An arginine- and lysine-rich surface poses an awkward chemical problem. Acidic side chains can pair with its charges, but water competes for every such bond, and a binder must also fit the greasy patches in between. The surface here belonged to the protein component of ribonuclease P from Clostridia, part of the enzyme that trims precursor tRNA. Nothing was tested at the bench: all structures and outcomes are a model's predictions.

Target sequence: MSESKHPLALGRKYSLGSNRQHQYVYRKGKSFPGRHLVLIYLKGRDLRLGVSASSKVGNAVVRNRIRRYMREDFRHVKNQLKCGRYILLARTSAPEAGHQALTRDLRAVLERAKLFRDS

Starting binder, an 81-residue miniprotein: QQRSEEDAERAKEAFREFLSWMRRNGGRSGNPLEDAKSFFANLRSKIEASGEKELEEFVDIFFEFAIDYIKFLLEERRAAQ

Co-folded model of the target and the binder:
Amino acid sequence: MSESKHPLALGRKYSLGSNRQHQYVYRKGKSFPGRHLVLIYLKGRDLRLGVSASSKVGNAVVRNRIRRYMREDFRHVKNQLKCGRYILLARTSAPEAGHQALTRDLRAVLERAKLFRDS
Amino acid sequence: QQRSEEDAERAKEAFREFLSWMRRNGGRSGNPLEDAKSFFANLRSKIEASGEKELEEFVDIFFEFAIDYIKFLLEERRAAQ
């Protein structure tokens, strides 16, 4: 079983743990909007991710699907990213745009924010 | 893209202002959910008059986060009793 100990996995040690931690990143982080999602980034020594989808995105099934897409896309790039706390917020266009569009949008937003580490 | 970043930051600043206000006065209001609704309805009305559609979306996103945060604080308070 590959859990939070695996470097590429998004386990509990990579999640924002509490609502207070989410709210702190919302307050202090910088916003980088894409076409279908918004990135909020706060510089830090750890690597943490939170994902969110408002009720305007859709019903619970739709919101869970969109959150899953964003978490999965982040997992695939997290080892290339600068440390810090990341929140990904789905915009209302995300469900109709589909997973491929979200994947491209995340990479584009991360590039604009200069969050990929130098290789 | 720079305009979108500015609008997102404006919406986030409004959220920060509300949270600041709530920390100073929220325990005394007795109804922080209604305070949040009133604050953001007033803000939303001003933005609608200006026609700034992307800012409207970002404000709506942060309004939902304010509501979720208030609900979390209320649950935390109840659990501590």
């Amino acid at each position: 079983m590959s859990e939070s100990k695996h470097p590429l996995a998004l386990g509990r040690k990579y999640s924002l743990g509490s609502n207070r931690q989410h709210q702190y990143v919302y307050r202090k982080g910088k916003s980088f909007p894409g076409r279908h999602l918004v990135l909020i980034y706060l510089k830090g020594r750890d690597l943490r991710l939170g994902v969110s989808a408002s009720s305007k995105v859709g019903n619970a099934v739709v919101r869970n699907r969109i959150r899953r897409y964003m978490r999965e896309d982040f997992r695939h790039v997290k080892n290339q990213l600068k440390c810090g706390r990341y929140i990904l917020l789905a915009r209302t266009s995300a469900p109709e745009a589909g997973h491929q569009a979200l994947t491209r949008d995340l990479r584009a937003v991360l590039e604009r924010a200069k969050l990929f580490r130098d290789s | 893209q720079q305009r979108s970043e500015e609008d997102a930051e404006r919406a986030k600043e409004a959220f920060r202002e509300f949270l600041s206000w709530m920390r100073r006065n929220g325990g005394r209001s007795g109804n922080p959910l209604e305070d949040a609704k009133s604050f953001f309805a007033n803000l939303r009305s001003k933005i609608e008059a200006s026609g700034e559609k992307e800012l409207e979306e970002f404000v709506d996103i942060f309004f939902e986060f304010a509501i979720d945060y208030i609900k979390f604080l209320l649950e935390e308070r109840r659990a501590a009793q």

The binder met the target with helices 1 and 3. Helix 1 ran past the target's Y26, R27, S31 and P33, while helix 3 laid phenylalanines on its strands and reached R20, K56 and R91 with acidic side chains. A script chose edits to the binder, and each trial was compared with the incumbent, the best design up to that point.

## Trial 1: L73

L73->D put an acid on helix 3, where leucine had only grazed the target's R20. The variant ranked level with the incumbent and was not kept. Aspartate made no lasting target contact, so a nearby arginine was apparently not enough to yield a salt bridge.

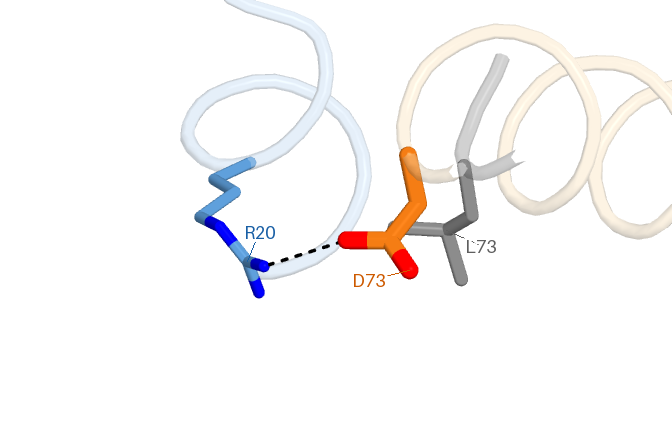
L73->D near target R20, with the old side chain gray, the new one orange and target residues blue. Each close-up shows one of several predicted models, with close polar atoms joined by dashes; the description keeps to bonds found in a majority of the models.

## Trial 2: A8 and D68

A8->K lengthened a helix 1 residue that rested on the target's P33, and D68->Y replaced a helix 3 acid that brushed target N19. Computed binding went down sharply, and the pair was dropped. The model could not place this variant reliably. Lysine may have been too long and too positive for the spot, but the tyrosine could also have been responsible.

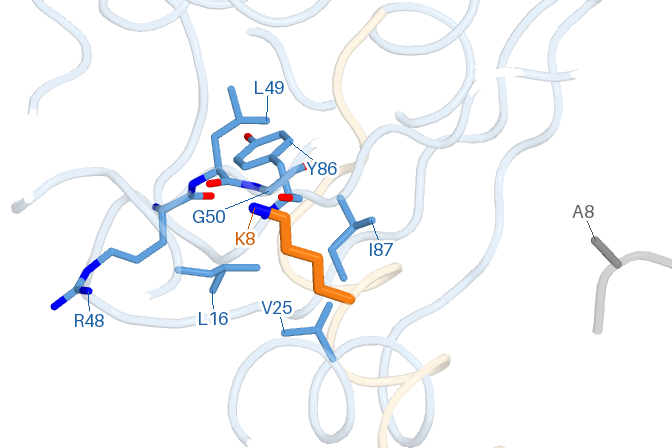
A8->K, with the variant laid onto the earlier design's pose, shown with target residues including L16, V25, R48 and Y86.

## Trial 3: E9 and F58

E9->Q neutralized a helix 1 glutamate that hydrogen-bonded to the target's S31. F58->I removed a helix 3 ring seated against target P33, V38 and R91. This variant ranked far lower and was discarded. Its binding position was uncertain. Losing a negative charge or a broad packing surface could each have hurt.

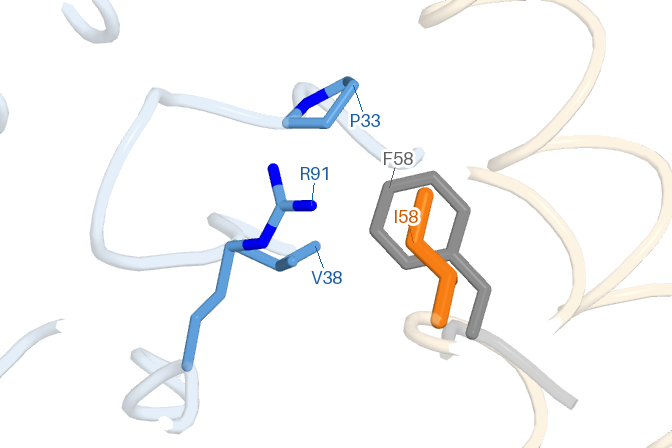
F58->I beside target P33, V38 and R91.

## Trial 4: E5

E5->W put a large aromatic near the start of helix 1, where glutamate lay against the target's P33. The edit was predicted to diminish binding, so the incumbent stayed. No dependable arrangement emerged. Tryptophan often stacks well on proline, but here its bulk or the lost charge may have outweighed that.

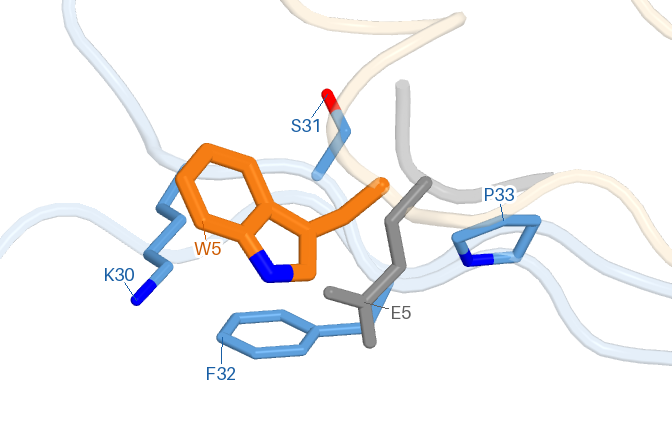
E5->W beside target K30, S31, F32 and P33.

## Trial 5: E5 and F58

E5->D shortened the acid touching target P33, while F58->L put leucine in place of the ring on target P33, V38 and R91. The pair ranked lower and was set aside. The docking was unclear. Both edits kept their chemical class, which suggests that reach or shape mattered at one position or both.

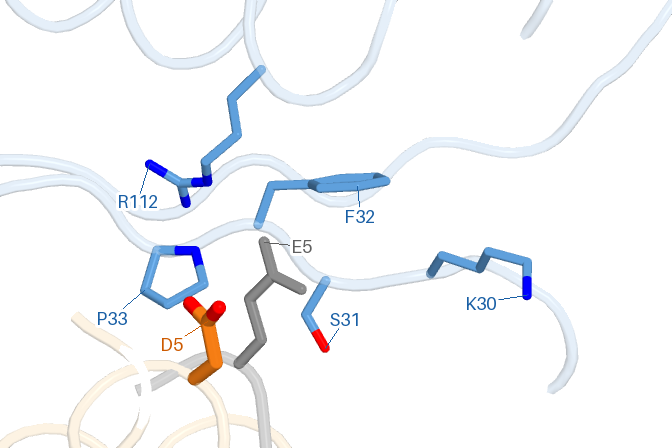
E5->D near target S31, F32, P33 and R112.

## Trial 6: D68

D68->N removed the charge from the helix 3 residue that skimmed target N19. Computed binding was essentially unchanged, and aspartate stayed. Asparagine found no steady partner on the target, suggesting that this charge contributed little.

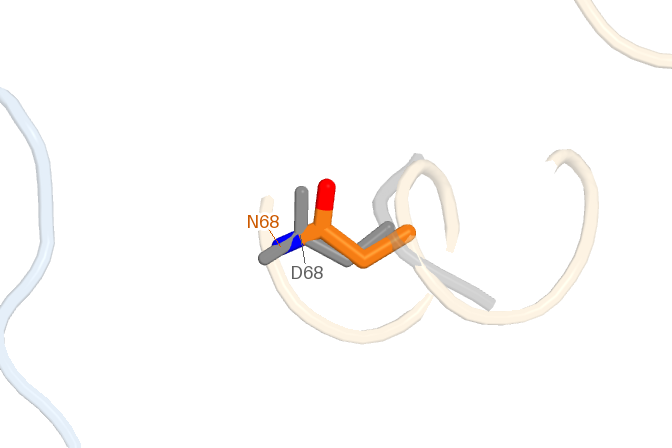
D68->N, with no target residue close enough to be drawn.

## Trial 7: F58

F58->Y added a hydroxyl to the ring packed against target P33, V38 and R91. Computed binding went down, and phenylalanine was retained. The model was unsure where the variant sat. Together with the isoleucine and leucine variants, this hinted at a snug site suited to a flat, nonpolar ring, though only tyrosine was tried alone.

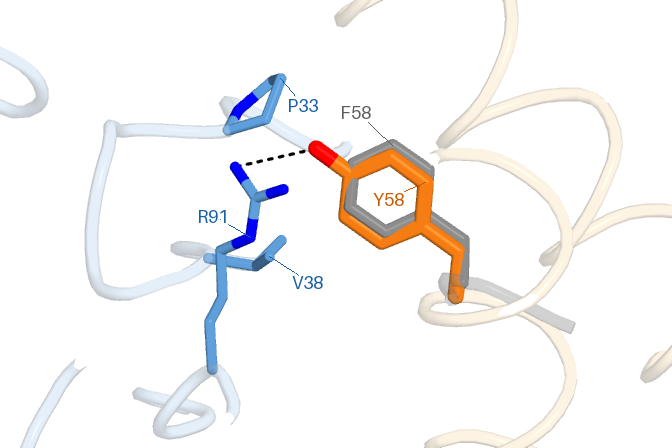
F58->Y beside target P33, V38 and R91.

## Trial 8: F65

F65->P put proline into helix 3, replacing a ring that touched the target's Y26, S52 and L89. The variant ranked about even with the incumbent and was not adopted.

Proline kept only the Y26 contact. Elsewhere, binder F15 shifted from target Y26 to R27, K12 left Y26, and E9 lost its bond to the S31 side chain. Since proline usually strains a helix, the tie suggested that the large ring was dispensable.

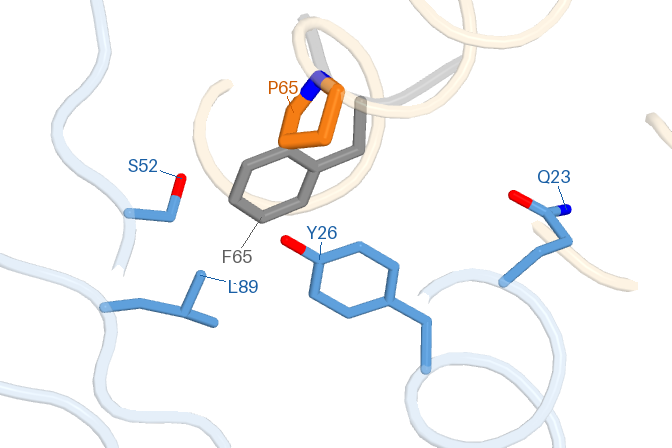
F65->P among target Q23, Y26, S52 and L89.

## Trial 9: F15

F15->P introduced proline into helix 1, in place of a ring packed on target Y26. It was predicted to diminish binding greatly and was rejected. No trustworthy complex resulted. The edit removed aromatic packing and probably disturbed the helix, and either could account for the loss.

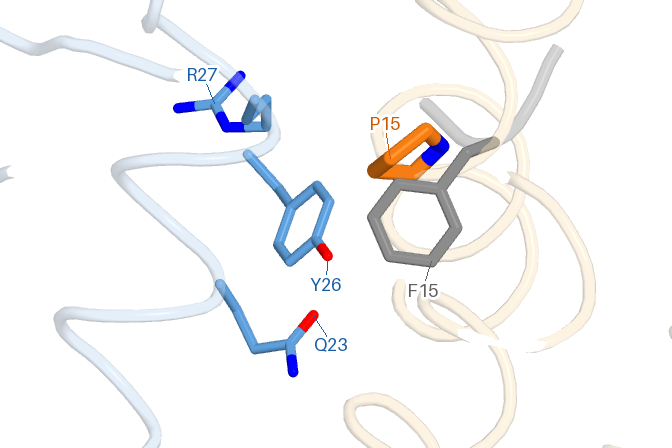
F15->P near target Q23, Y26 and R27.

## Trial 10: A8

A8->V enlarged the small helix 1 side chain resting on target P33. Computed binding went up, and this variant became the incumbent.

Valine packed on both S31 and P33 of the target. Binder K12 gained a hydrogen bond to S31 and lost its packing on Y26, while E9 gave up its bonds to S31. A compact, nonpolar branch probably filled space that alanine had left open.

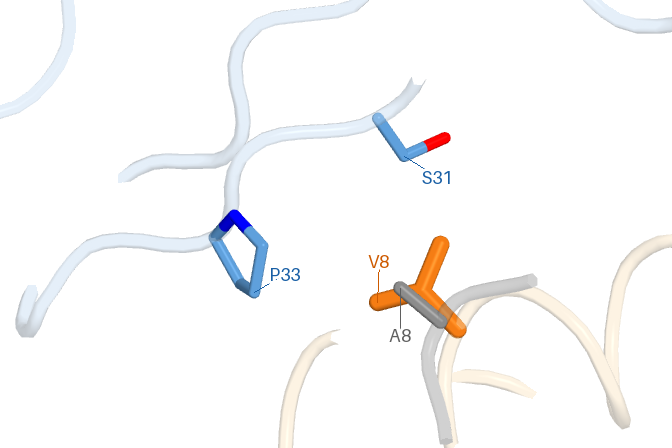
A8->V against target S31 and P33.

## Trial 11: E48

E48->L changed a helix 2 residue with no lasting target contact. The ranking hardly moved, and glutamate stayed. Leucine did not engage the target either. Binder F15 picked up target Q23 and F62 picked up Y26, without any evident benefit.

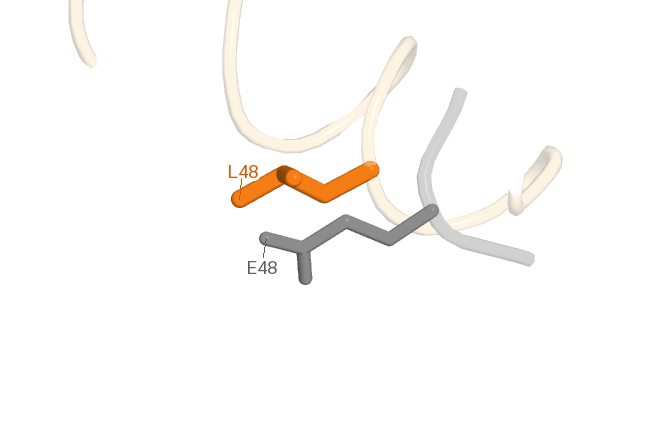
E48->L, with no target residue near enough to show.

## Trial 12: E54 and E76

E54->V and E76->I replaced acids at opposite ends of helix 3, which formed salt bridges with target R91 and R20 respectively. The variant ranked far lower and was discarded. It could not be docked with confidence. Nonpolar side chains cannot pair with arginine, so the lost charge pairing was a likely cause, though each edit's share is unknown.

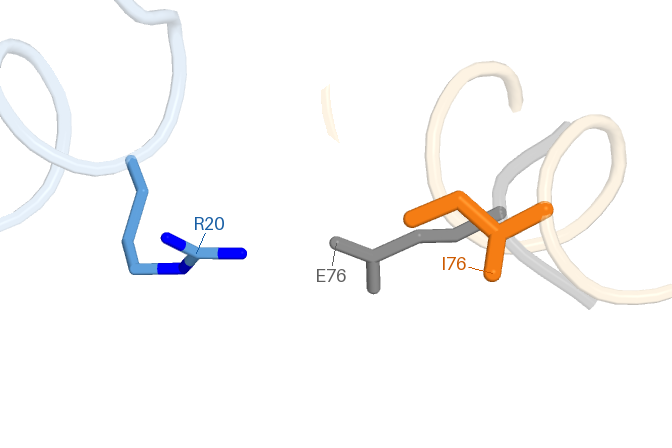
E76->I near target R20, with the variant laid onto the earlier design's pose.

## Trial 13: K12

K12->S shortened a helix 1 lysine that hydrogen-bonded to target S31 and the backbone of G29. Computed binding fell steeply, and the incumbent held. Serine made no steady target contact, and binder F72, far away on helix 3, lost its packing on target N19. Serine was probably too short to span the gap.

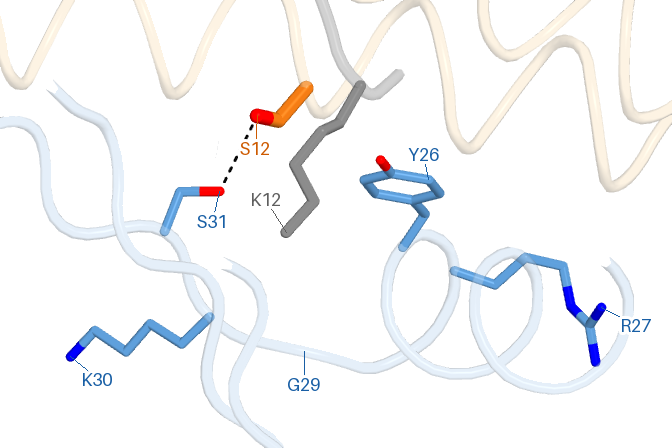
K12->S facing the target stretch from Y26 to S31.

## Trial 14: K12

K12->P replaced the same lysine, with its bonds to target G29 and S31, by proline. This was predicted to diminish binding severely and was not kept. The complex was poorly defined. Proline lacks reach, like serine, and may also have kinked helix 1.

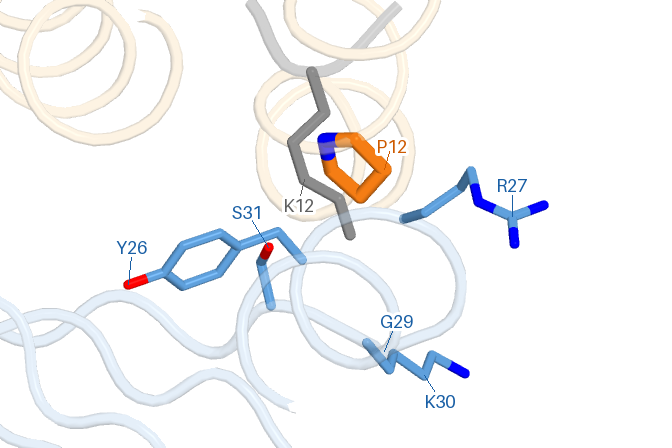
K12->P near target Y26, R27, G29, K30 and S31.

## Trial 15: F65

F65->V shrank the helix 3 ring, which in the incumbent lay on target Y26 and L89. The variant ranked higher and took over as incumbent.

Valine touched only Y26, so the contacts alone do not explain the gain. Perhaps phenylalanine had been crowding the interface. That would also fit the earlier proline tie, if relief from crowding had offset a cost to the helix.

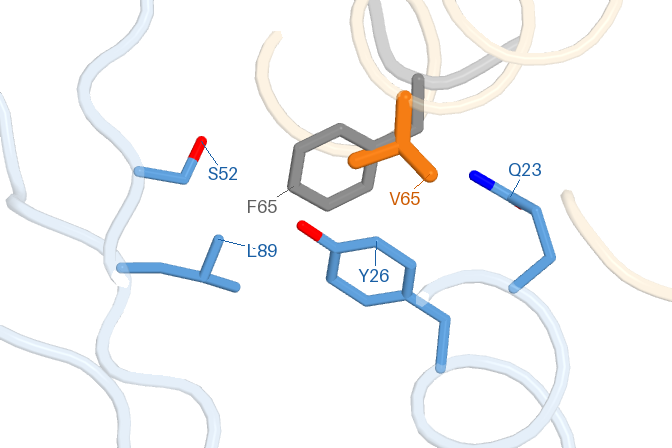
F65->V among target Q23, Y26, S52 and L89.

## Trial 16: I61

I61->F enlarged a helix 3 residue that lightly touched target L89 and A90. Computed binding went down heavily, so isoleucine remained. The model found no convincing placement. Light contact need not mean spare room, and the rigid ring may have collided with the target's strand.

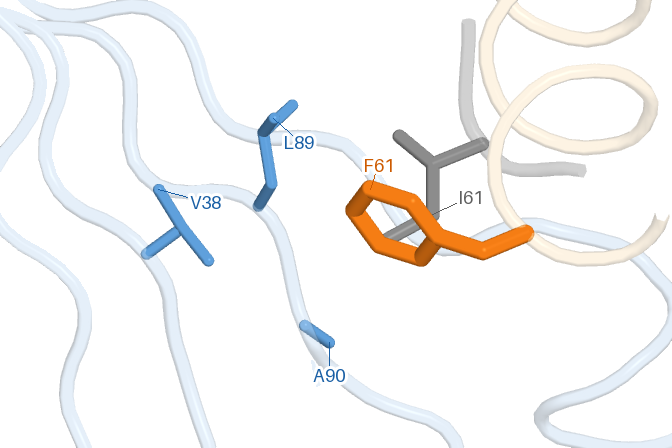
I61->F near target V38, L89 and A90.

## Trial 17: K12 and Y69

K12->L swapped the lysine bonded to target G29 and S31 for a nonpolar residue, and Y69->H changed a helix 3 ring packed on target Q23. Together they were predicted to boost binding, and both entered the incumbent.

Leucine only grazed target Y26, G29, S31 and I40. Histidine kept the Q23 packing and added a hydrogen bond to target N19. Binder F15 packed on Y26, and R16 packed on R27 and bonded to the Y26 backbone, while L19 lost its hold on R27.

Neither edit can take sole credit. Still, the lysine's hydrogen bonds were not essential in this combination. Leucine may have supplied bulk that serine and proline lacked, while removing a positive charge from beside a basic surface.

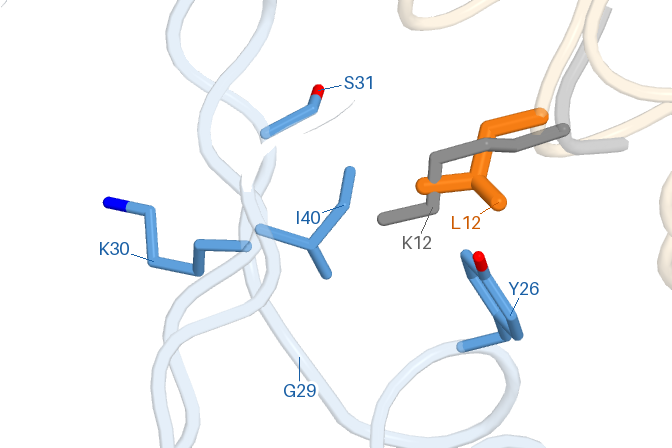
K12->L among target Y26, G29, K30, S31 and I40.

## Trial 18: L19 and R23

On helix 1, L19->Q replaced a leucine that brushed target Q23, and R23->E reversed a positive charge close to target R27. Computed binding held about steady, and neither edit was kept.

Glutamine hydrogen-bonded to Q23 and glutamate formed a salt bridge with R27, while binder F72 lost its packing on target R20. The new polar bonds may have done little more than replace bonds to water.

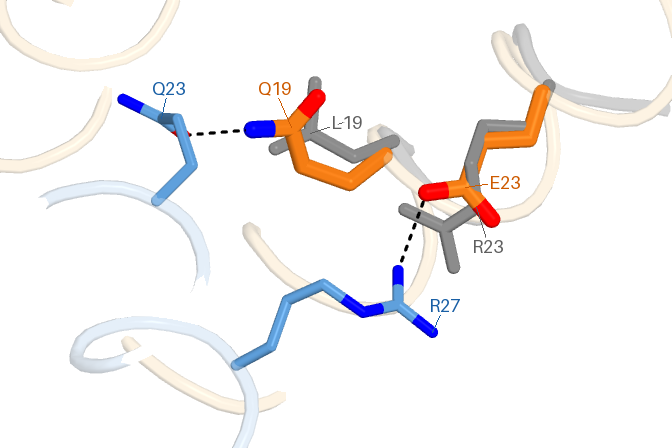
L19->Q and R23->E beside target Q23 and R27.

## The resulting design

The best design overall came from trial 17 and carried A8->V, K12->L, F65->V and Y69->H. It ranked far higher than the start, and its interface was predicted with confidence.

Final sequence: QQRSEEDVERALEAFREFLSWMRRNGGRSGNPLEDAKSFFANLRSKIEASGEKELEEFVDIFFEVAIDHIKFLLEERRAAQ

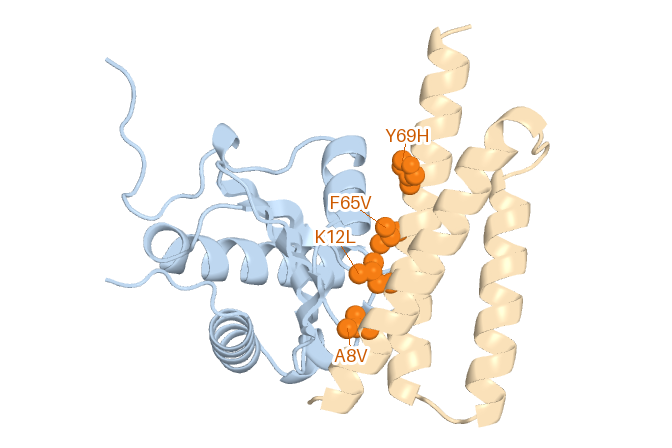
The whole final complex, with the target pale blue, the binder pale orange and side chains that differ from the start as orange spheres.

## What this target wants

The predictions favored a closely fitted nonpolar center. On the binder, that meant valine at position 8 against target S31, P33 and V38, phenylalanine at 58 against V38 and R91, and isoleucine at 61 against L89. Target Y26 was covered by binder F15, F62 and a small valine at 65. Leucine at 12 and histidine at 69, which bonded to target N19, were favored as a pair.

Around that center, the predictions favored keeping acids that reached the target's positive charges: binder E54 and E57 at R91, D60 at K56, and E76 at R20. Only E54 and E76 were tested, and only together. In the final model, binder E64 also bonded to target S55, E9 to S31, and R16 to the backbone around R27.

The predictions argued against large rings at binder positions 5 and 61, replacing F58, serine at 12, and proline at 12 or 15. Adding polar bonds at the rim, even a well-matched salt bridge, brought no computed gain in trial 18, whereas modest changes in side-chain size at 8 and 65 did.